User: What chemical problem does this site on a bacterial SWIM-type domain-containing protein pose for a minibinder?

Target: MARITLFAQSDAEEPFEVVFTREDGKLTIRCNCPEGISDRICEHKTRLASNDYLMLANPGEMRELMEAHLWVIQSPVSDLLLRLFDLQRDDKQDDRLREKIEHEIALAMKEGSLIDSP

Starting binder: SNLTPAQRRREQRRENRRFTPEEMKAFVEEAIAAGRPYRDYRNPEPLPGDAPLSERLSPEQTRRFYESVDAQYRRDAEAEAADEAADAADQ

Predicted structure:
């Protein structure tokens, strides 16, 4: 088992904790924010999984962020995240597709997704 | 701090942009071209899985990685513009 813990920016007094776990070739991602505790998608998990260092509360974690992102790249979650961000930037929102993709991401992060190492 | 939460987040993003997408992209490209593991300049010790990226990623995964770098570059540029506008509005 390998684990990377990153801290995400928060309006609260303490940053949120995002944990990437790699076990038995599966990647899980958890966040202790209210949405993450409910196993829903949250901006902390999605942005950190996408190498969005603008979300980091601690800039000293850049190495850890990059490694966590490489785990995501090797999983099926990476394409879903790219599609989600592309939809969020679109002037015309497709709410049904966005919700479907968000649900797929949340489920993959909770239950784990296979890492495809060459 | 006398900063509002929004102002504090803007300051944090500004601090984080000191490692800009350009620096990160150049750092990763140099490591890939050299066949060496990348590393953060502030922590020179190797990360777990200290193999060159060319050995860790398939060609398709490498393409996905470069797409994510480009996406982050766009996010940085948009955030910088938005943060400047928000700072100006607070004047």
């Amino acid at each position: 088992m390998a684990r990377i813990t990153l801290f995400a920016q928060s309006d609260a007094e303490e940053p949120f904790e995002v944990v990437f776990t790699r076990e038995d070739g599966k990647l899980t991602i958890r966040c202790n924010c209210p949405e993450g505790i409910s196993d829903r998608i949250c901006e902390h998990k999605t942005r950190l999984a996408s190498n969005d260092y603008l979300m980091l509360a601690n800039p000293g974690e850049m190495r850890e962020l990059m490694e966590a992102h490489l785990w995501v790249i090797q999983s099926p979650v990476s394409d879903l995240l790219l599609r989600l961000f592309d939809l969020q930037r679109d002037d015309k929102q497709d709410d049904r597709l966005r919700e479907k993709i968000e649900h797929e991401i949340a489920l993959a992060m909770k239950e784990g997704s296979l890492i495809d190492s060459p | 701090s006398n900063l509002t939460p929004a102002q504090r987040r803007r300051e944090q993003r500004r601090e984080n942009r000191r490692f800009t997408p350009e620096e990160m992209k150049a750092f990763v490209e140099e490591a890939i071209a050299a066949g060496r593991p990348y590393r953060d300049y502030r922590n020179p010790e190797p990360l777990p899985g200290d193999a060159p990226l060319s050995e860790r990623l398939s060609p398709e995964q490498t393409r996905r990685f470069y797409e994510s770098v480009d996406a982050q570059y766009r996010r940085d540029a948009e955030a910088e513009a938005a943060d400047e506008a928000a700072d100006a509005a607070d004047q």

Advisor: The binder must cover exposed hydrophobic side chains, including the target's Y53, L54, M66 and L70, while accommodating nearby charges such as D11, D52 and E67. Every structure and outcome here is computed, and none is measured. Each step is compared with the incumbent, the best design so far.

User: Binder R42, in a loop, has no steady target contact. Is binding impaired by R to E at position 42?

Advisor: Yes, it is predicted to be impaired. E42 gains a salt bridge to target R3 and a hydrogen bond to T5, so its own contacts don't explain the decline.

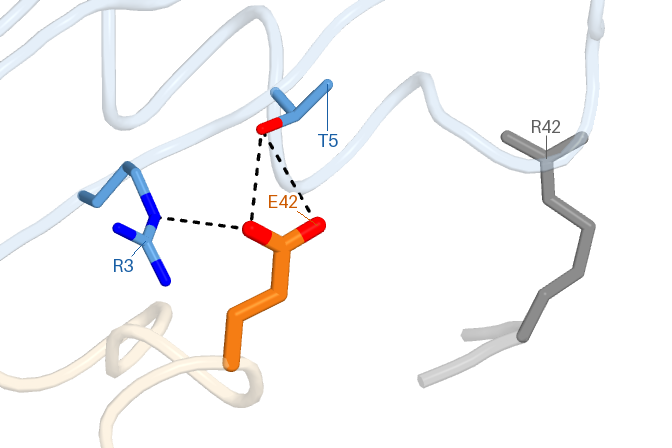
R to E at position 42 near target R3 and T5, with the old side chain gray, the new one orange and target residues blue. These views use one predicted model apiece and draw its polar contacts as dashes; only those that persist from model to model count as bonds in the text.

User: Binder S68, in helix 2, hydrogen-bonds to target H69. Should I expect S to K at position 68 to boost binding?

Advisor: No, expect a steep decline. The complex can no longer be placed with confidence. A long, charged lysine probably doesn't fit where serine does.

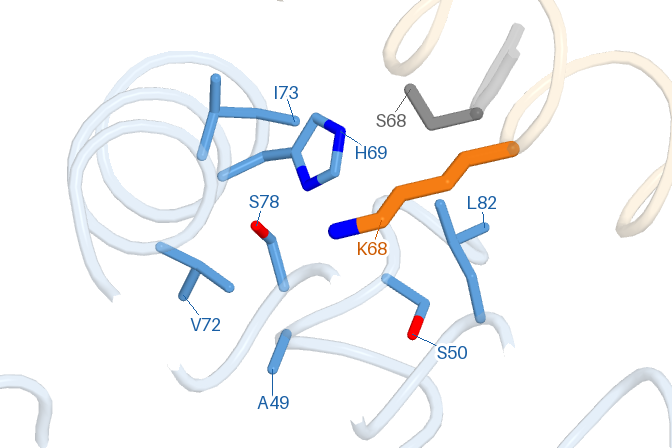
S to K at position 68, overlaid on the earlier pose near target H69, I73 and S78.

User: In helix 1, binder R17 rests against target L54. What consequence does R to M at position 17 have?

Advisor: Predicted binding becomes weaker. M17 meets target Y53 instead, the binder shifts, and its R9 and Q12 lose hold of target D11 and Q9. Arginine may help keep this helix aligned.

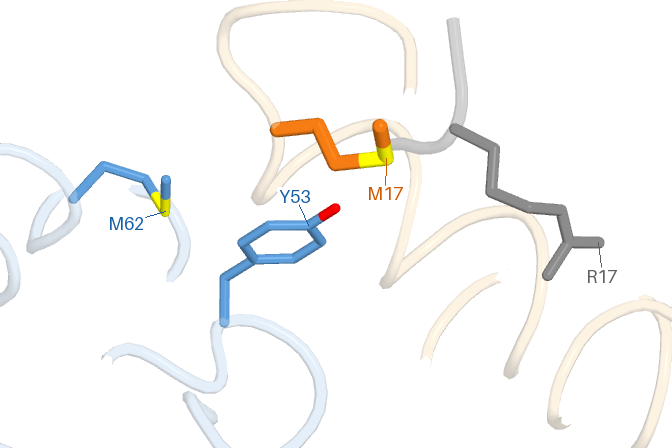
R to M at position 17, with target Y53 and M62.

User: Binder Q12, also in helix 1, lies against target Q9. Should Q to L at position 12 go into the affinity-maturation round?

Advisor: It's optional, as predicted binding seems unaffected. Leucine keeps that contact and adds target P59, but binder N16 and F19 lose contacts, possibly cancelling the gain. The starting design remains the incumbent.

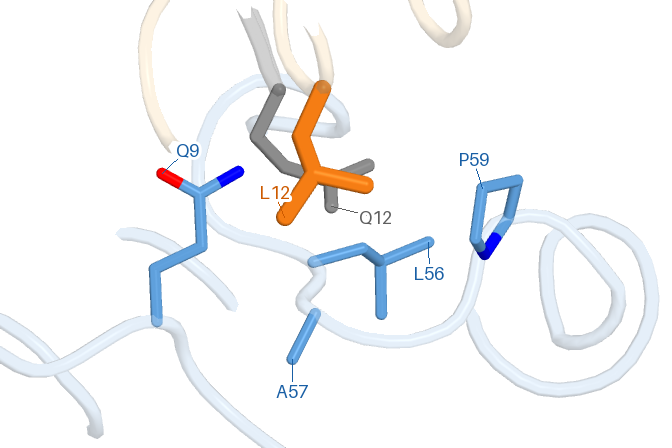
Q to L at position 12, with target Q9 and P59.

User: Binder A79, in helix 2, only grazes target L54. With A to V at position 79, would you call the result a stronger or weaker binder?

Advisor: Stronger, by prediction, and it becomes the incumbent. Valine packs against target L54, and its two methyl groups probably cover hydrophobic surface that alanine hardly reaches.

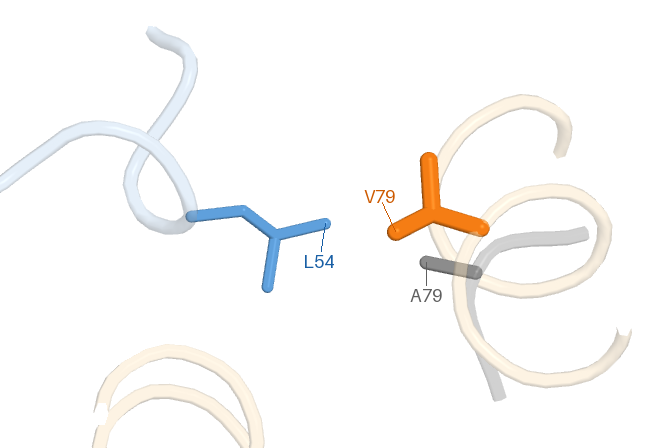
A to V at position 79, with target L54.

User: Binder R9 touches target Q9 and pairs with D11, while the binder's loop residue Y38 now just brushes target M62. Is binding impaired by R to E at position 9 with Y to P at position 38?

Advisor: Yes, severely, in the prediction. E9 has no stable contact, while P38 lies on target R63 and M66. Replacing a salt bridge with like charges is a plausible cause, but proline may also distort the loop.

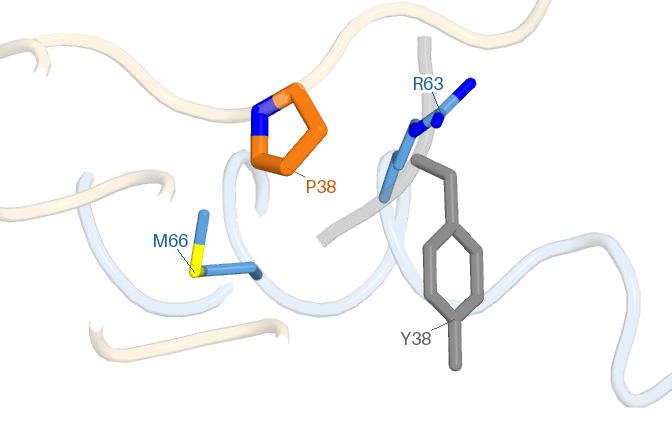
Y to P at position 38, with target R63 and M66.

User: Binder T20, in helix 1, makes no lasting contact. Should I expect T to G at position 20 to boost binding?

Advisor: Yes, a boost is predicted, and the incumbent now carries G20 and V79. Glycine scarcely touches target Y53 and M62, but binder N16 and P21 now pack against that tyrosine. Removing the side chain may let its neighbours settle closer.

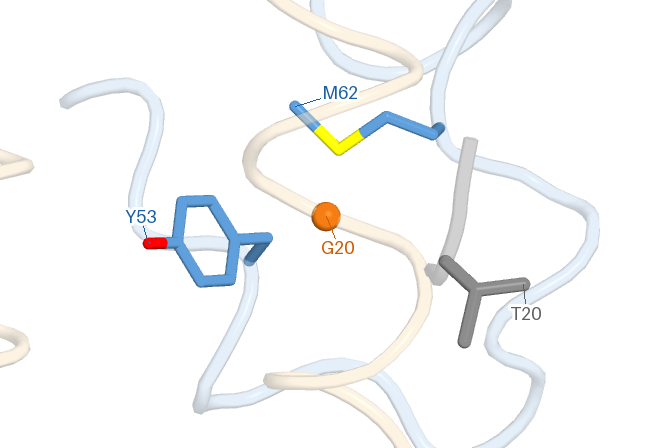
T to G at position 20, with target Y53 and M62.

User: Binder Q12 now touches target Q9 and A57, and binder L53, in the loop, touches target L70. What follows from Q to E at position 12 with L to I at position 53?

Advisor: Predicted binding becomes much weaker, and no reliable arrangement emerges. A new negative charge near target D11 could be responsible, although isoleucine's effect cannot be separated from it.

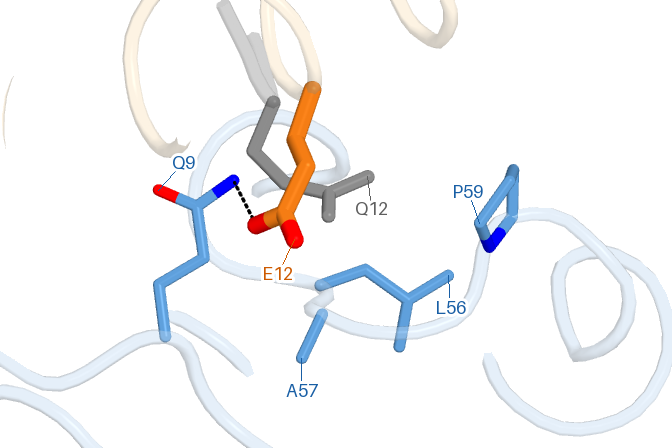
Q to E at position 12, with target Q9, A57 and P59.

User: Binder F27, in helix 1, covers target M66 and L70. Should F to V at position 27 go into the maturation round?

Advisor: No, it seems to undermine predicted binding. Valine touches target R63 and M66 but loses L70, suggesting that it is too short to span the patch.

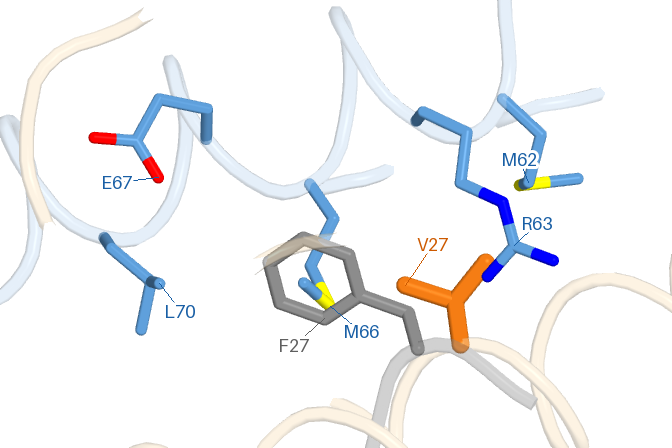
F to V at position 27, with target R63, M66 and L70.

User: Binder P21, in helix 1, sits against target Y53. Would P to M at position 21 make a stronger or weaker binder?

Advisor: Weaker, as modelled. Methionine still touches the tyrosine, but binder P5, R9 and Q12 lose contacts with target D11 and Q9. Proline may shape the backbone so that this end of the helix reaches them.

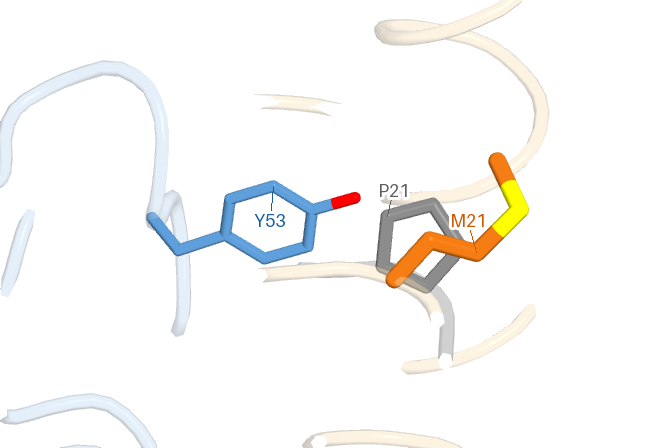
P to M at position 21, with target Y53.

User: Binder R75, in helix 2, forms a salt bridge with target D52 but also lies against the like-charged R47. Is binding impaired by R to Y at position 75?

Advisor: No, it is predicted to be preserved, and the incumbent stays. Tyrosine packs against target R47, D52 and L54. Added packing and less repulsion may offset the missing salt bridge.

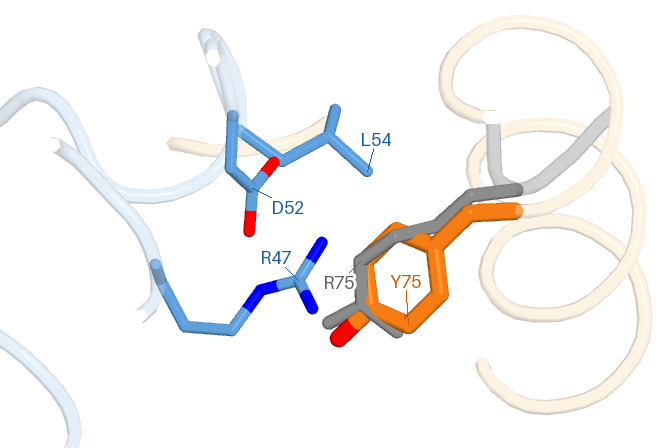
R to Y at position 75, with target R47, D52 and L54.

User: In the loop, binder R42 now contacts target T5, F7 and E61, while binder P48 skims target R22 and E67. Should I expect a boost from R to K at position 42 with P to L at position 48?

Advisor: No, expect no real change, so neither is kept. K42 has no persistent partner, while L48 packs against target A2 and R22. These contacts may be dispensable, or the effects may cancel.

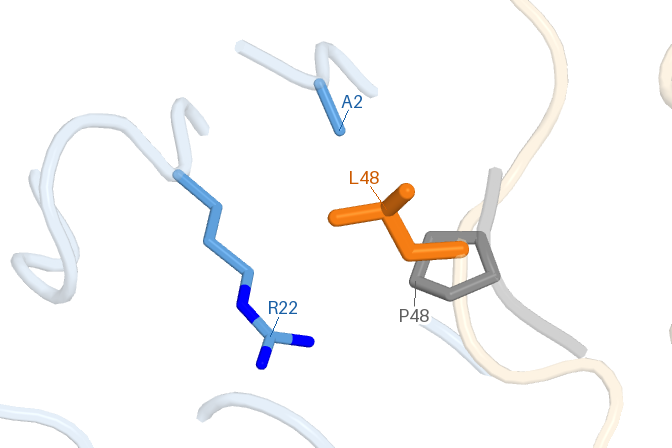
P to L at position 48, with target A2 and R22.

User: Binder R8, in helix 1, hydrogen-bonds to the backbone of target D11, and binder S68 still bonds to target H69. What consequence does R to F at position 8 with S to H at position 68 have?

Advisor: Predicted binding becomes far weaker. F8 finds no steady partner, while H68 contacts target H69, I73, S78 and L82. Together with the lysine result, this suggests crowding at position 68, though the lost R8 bond may also matter.

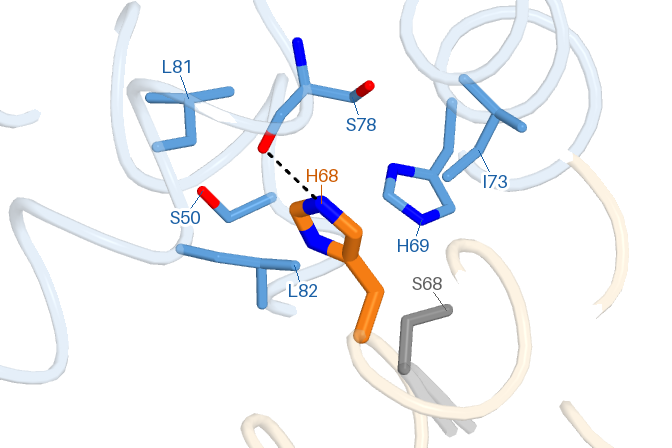
S to H at position 68, with target H69, I73, S78 and L82.

User: Binder P21 still rests on target Y53. Should P to A at position 21 go into the maturation round?

Advisor: No, it is predicted to undermine binding. Alanine's backbone hydrogen-bonds to target Y53, yet binder P5, R9 and Q12 lose the same contacts as with methionine. That a small and a large replacement behave alike points to proline's backbone constraint.

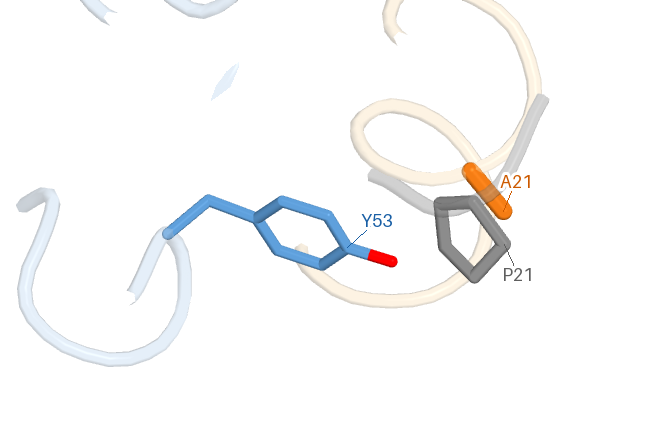
P to A at position 21, with target Y53.

User: In the loop, binder P37 has no regular contact, and binder L53 leans on target L70. Would P to I at position 37 with L to E at position 53 give a stronger or weaker binder?

Advisor: Stronger, by prediction, so both join the incumbent. I37 has no steady contact either, and E53 only grazes target S117 and P118, but the backbone of binder S54 gains a hydrogen bond to target R22. The loop may sit better, though neither substitution can be credited alone.

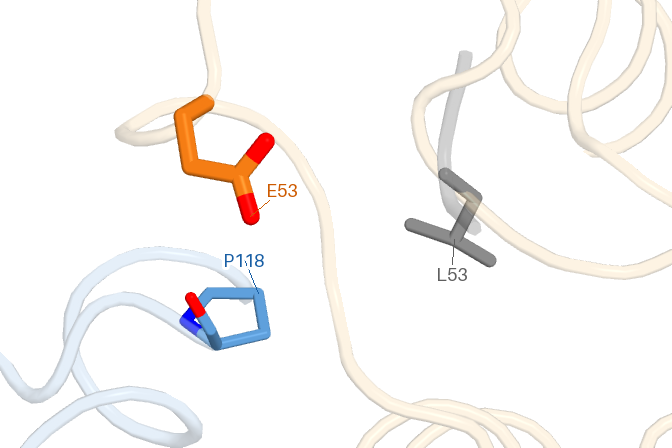
L to E at position 53, with target P118.

User: In helix 2, binder Q61 touches target I73, and binder Q72 touches target Y53. Is binding impaired by Q to M at position 61 with Q to K at position 72?

Advisor: Yes, the prediction has it impaired. M61 moves to target Q74 and D116, and K72 to target S50. Binder S68 and R75 also lose packing, so one or both substitutions may unsettle this helix.

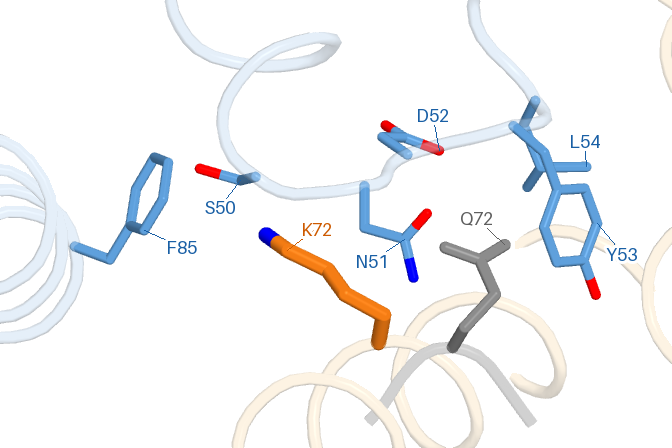
Q to K at position 72, with target S50, D52 and Y53.

User: Binder F27 now spans target R63, M66, E67 and L70, and nearby binder E30 pairs with target R63. Should I expect a boost from F to Y at position 27 with E to K at position 30?

Advisor: No, expect about the same binding, and the incumbent stands. Tyrosine keeps most of the packing and hydrogen-bonds to target E67, perhaps compensating for the salt bridge lost with K30.

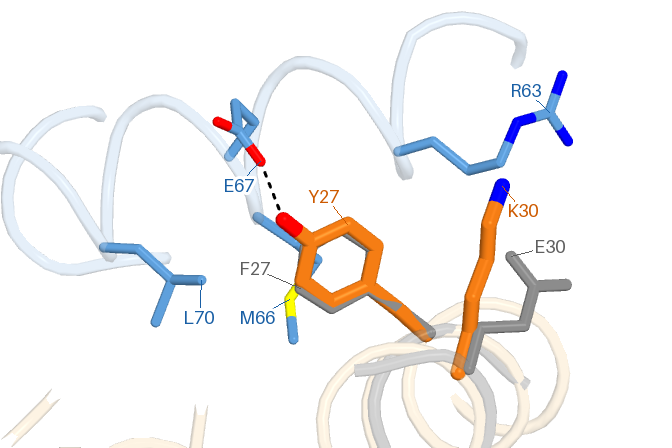
F to Y at position 27 and E to K at position 30, with target R63, M66, E67 and L70.

User: Binder R75 retains its salt bridge to target D52. What consequence does R to N at position 75 have?

Advisor: Essentially none for predicted binding, so arginine stays. Asparagine hydrogen-bonds to target D52. Since tyrosine is also tolerated, a positive charge seems unnecessary here.

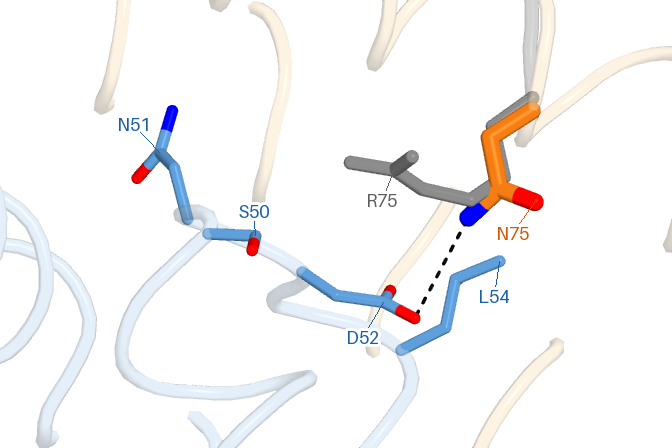
R to N at position 75, with target D52.

User: Binder R13, in helix 1, touches target L54, and binder F65, in helix 2, nestles among target M66, H69, L70 and I73. Should R to Q at position 13 with F to R at position 65 go into the maturation round?

Advisor: No, the pair is predicted to undermine binding badly, leaving no dependable model of the complex. Putting a charge into that largely hydrophobic patch is the likelier cause, but it isn't tested alone.

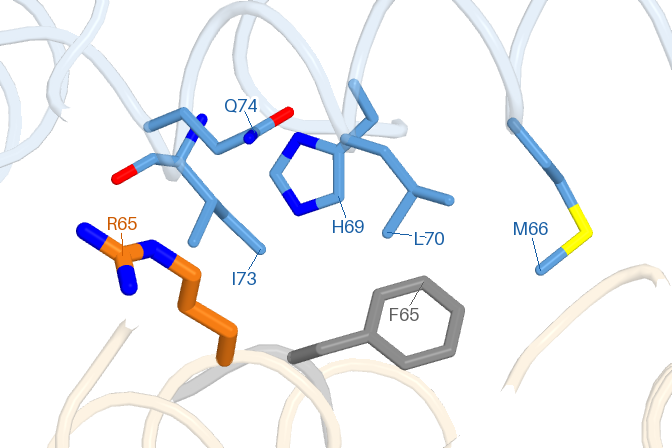
F to R at position 65, overlaid on the earlier pose near target M66, H69, L70 and I73.

User: Which design is best overall?

Advisor: The incumbent carrying G20, I37, E53 and V79. It is predicted to bind far better than the start, with a confidently modelled interface.

Final binder: SNLTPAQRRREQRRENRRFGPEEMKAFVEEAIAAGRIYRDYRNPEPLPGDAPESERLSPEQTRRFYESVDAQYRRDAEVEAADEAADAADQ

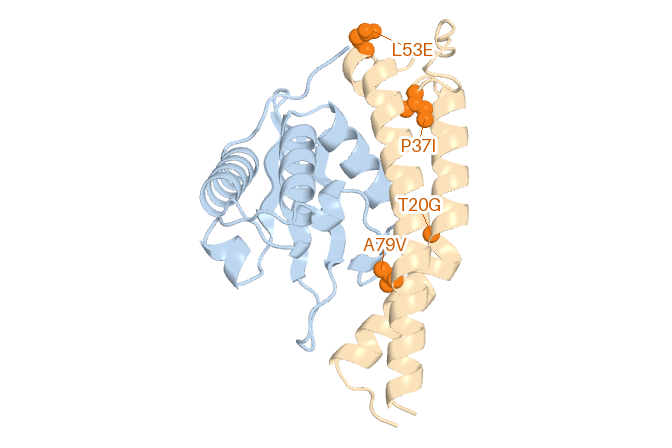
The final complex, with the target pale blue, the binder pale orange and side chains that differ from the start as orange spheres.

User: What does this target want from a binder?

Advisor: The predictions favor aromatic side chains at binder positions 27 and 65, covering target M66 and L70, and valine at 79 against target L54. Binder N16 and D76 supply hydrogen bonds around target Y53, while binder R9 pairs with target D11.

On the binder, they also favor glycine at 20, proline at 21, arginine at 17, a small serine at 68, and I37 together with E53. Position 75 is tolerant. Avoid shrinking 27, enlarging 68 or placing glutamate at 42. Acidic residues at 9 or 12 and a charge at 65 also look unfavorable, although that evidence comes only from paired substitutions.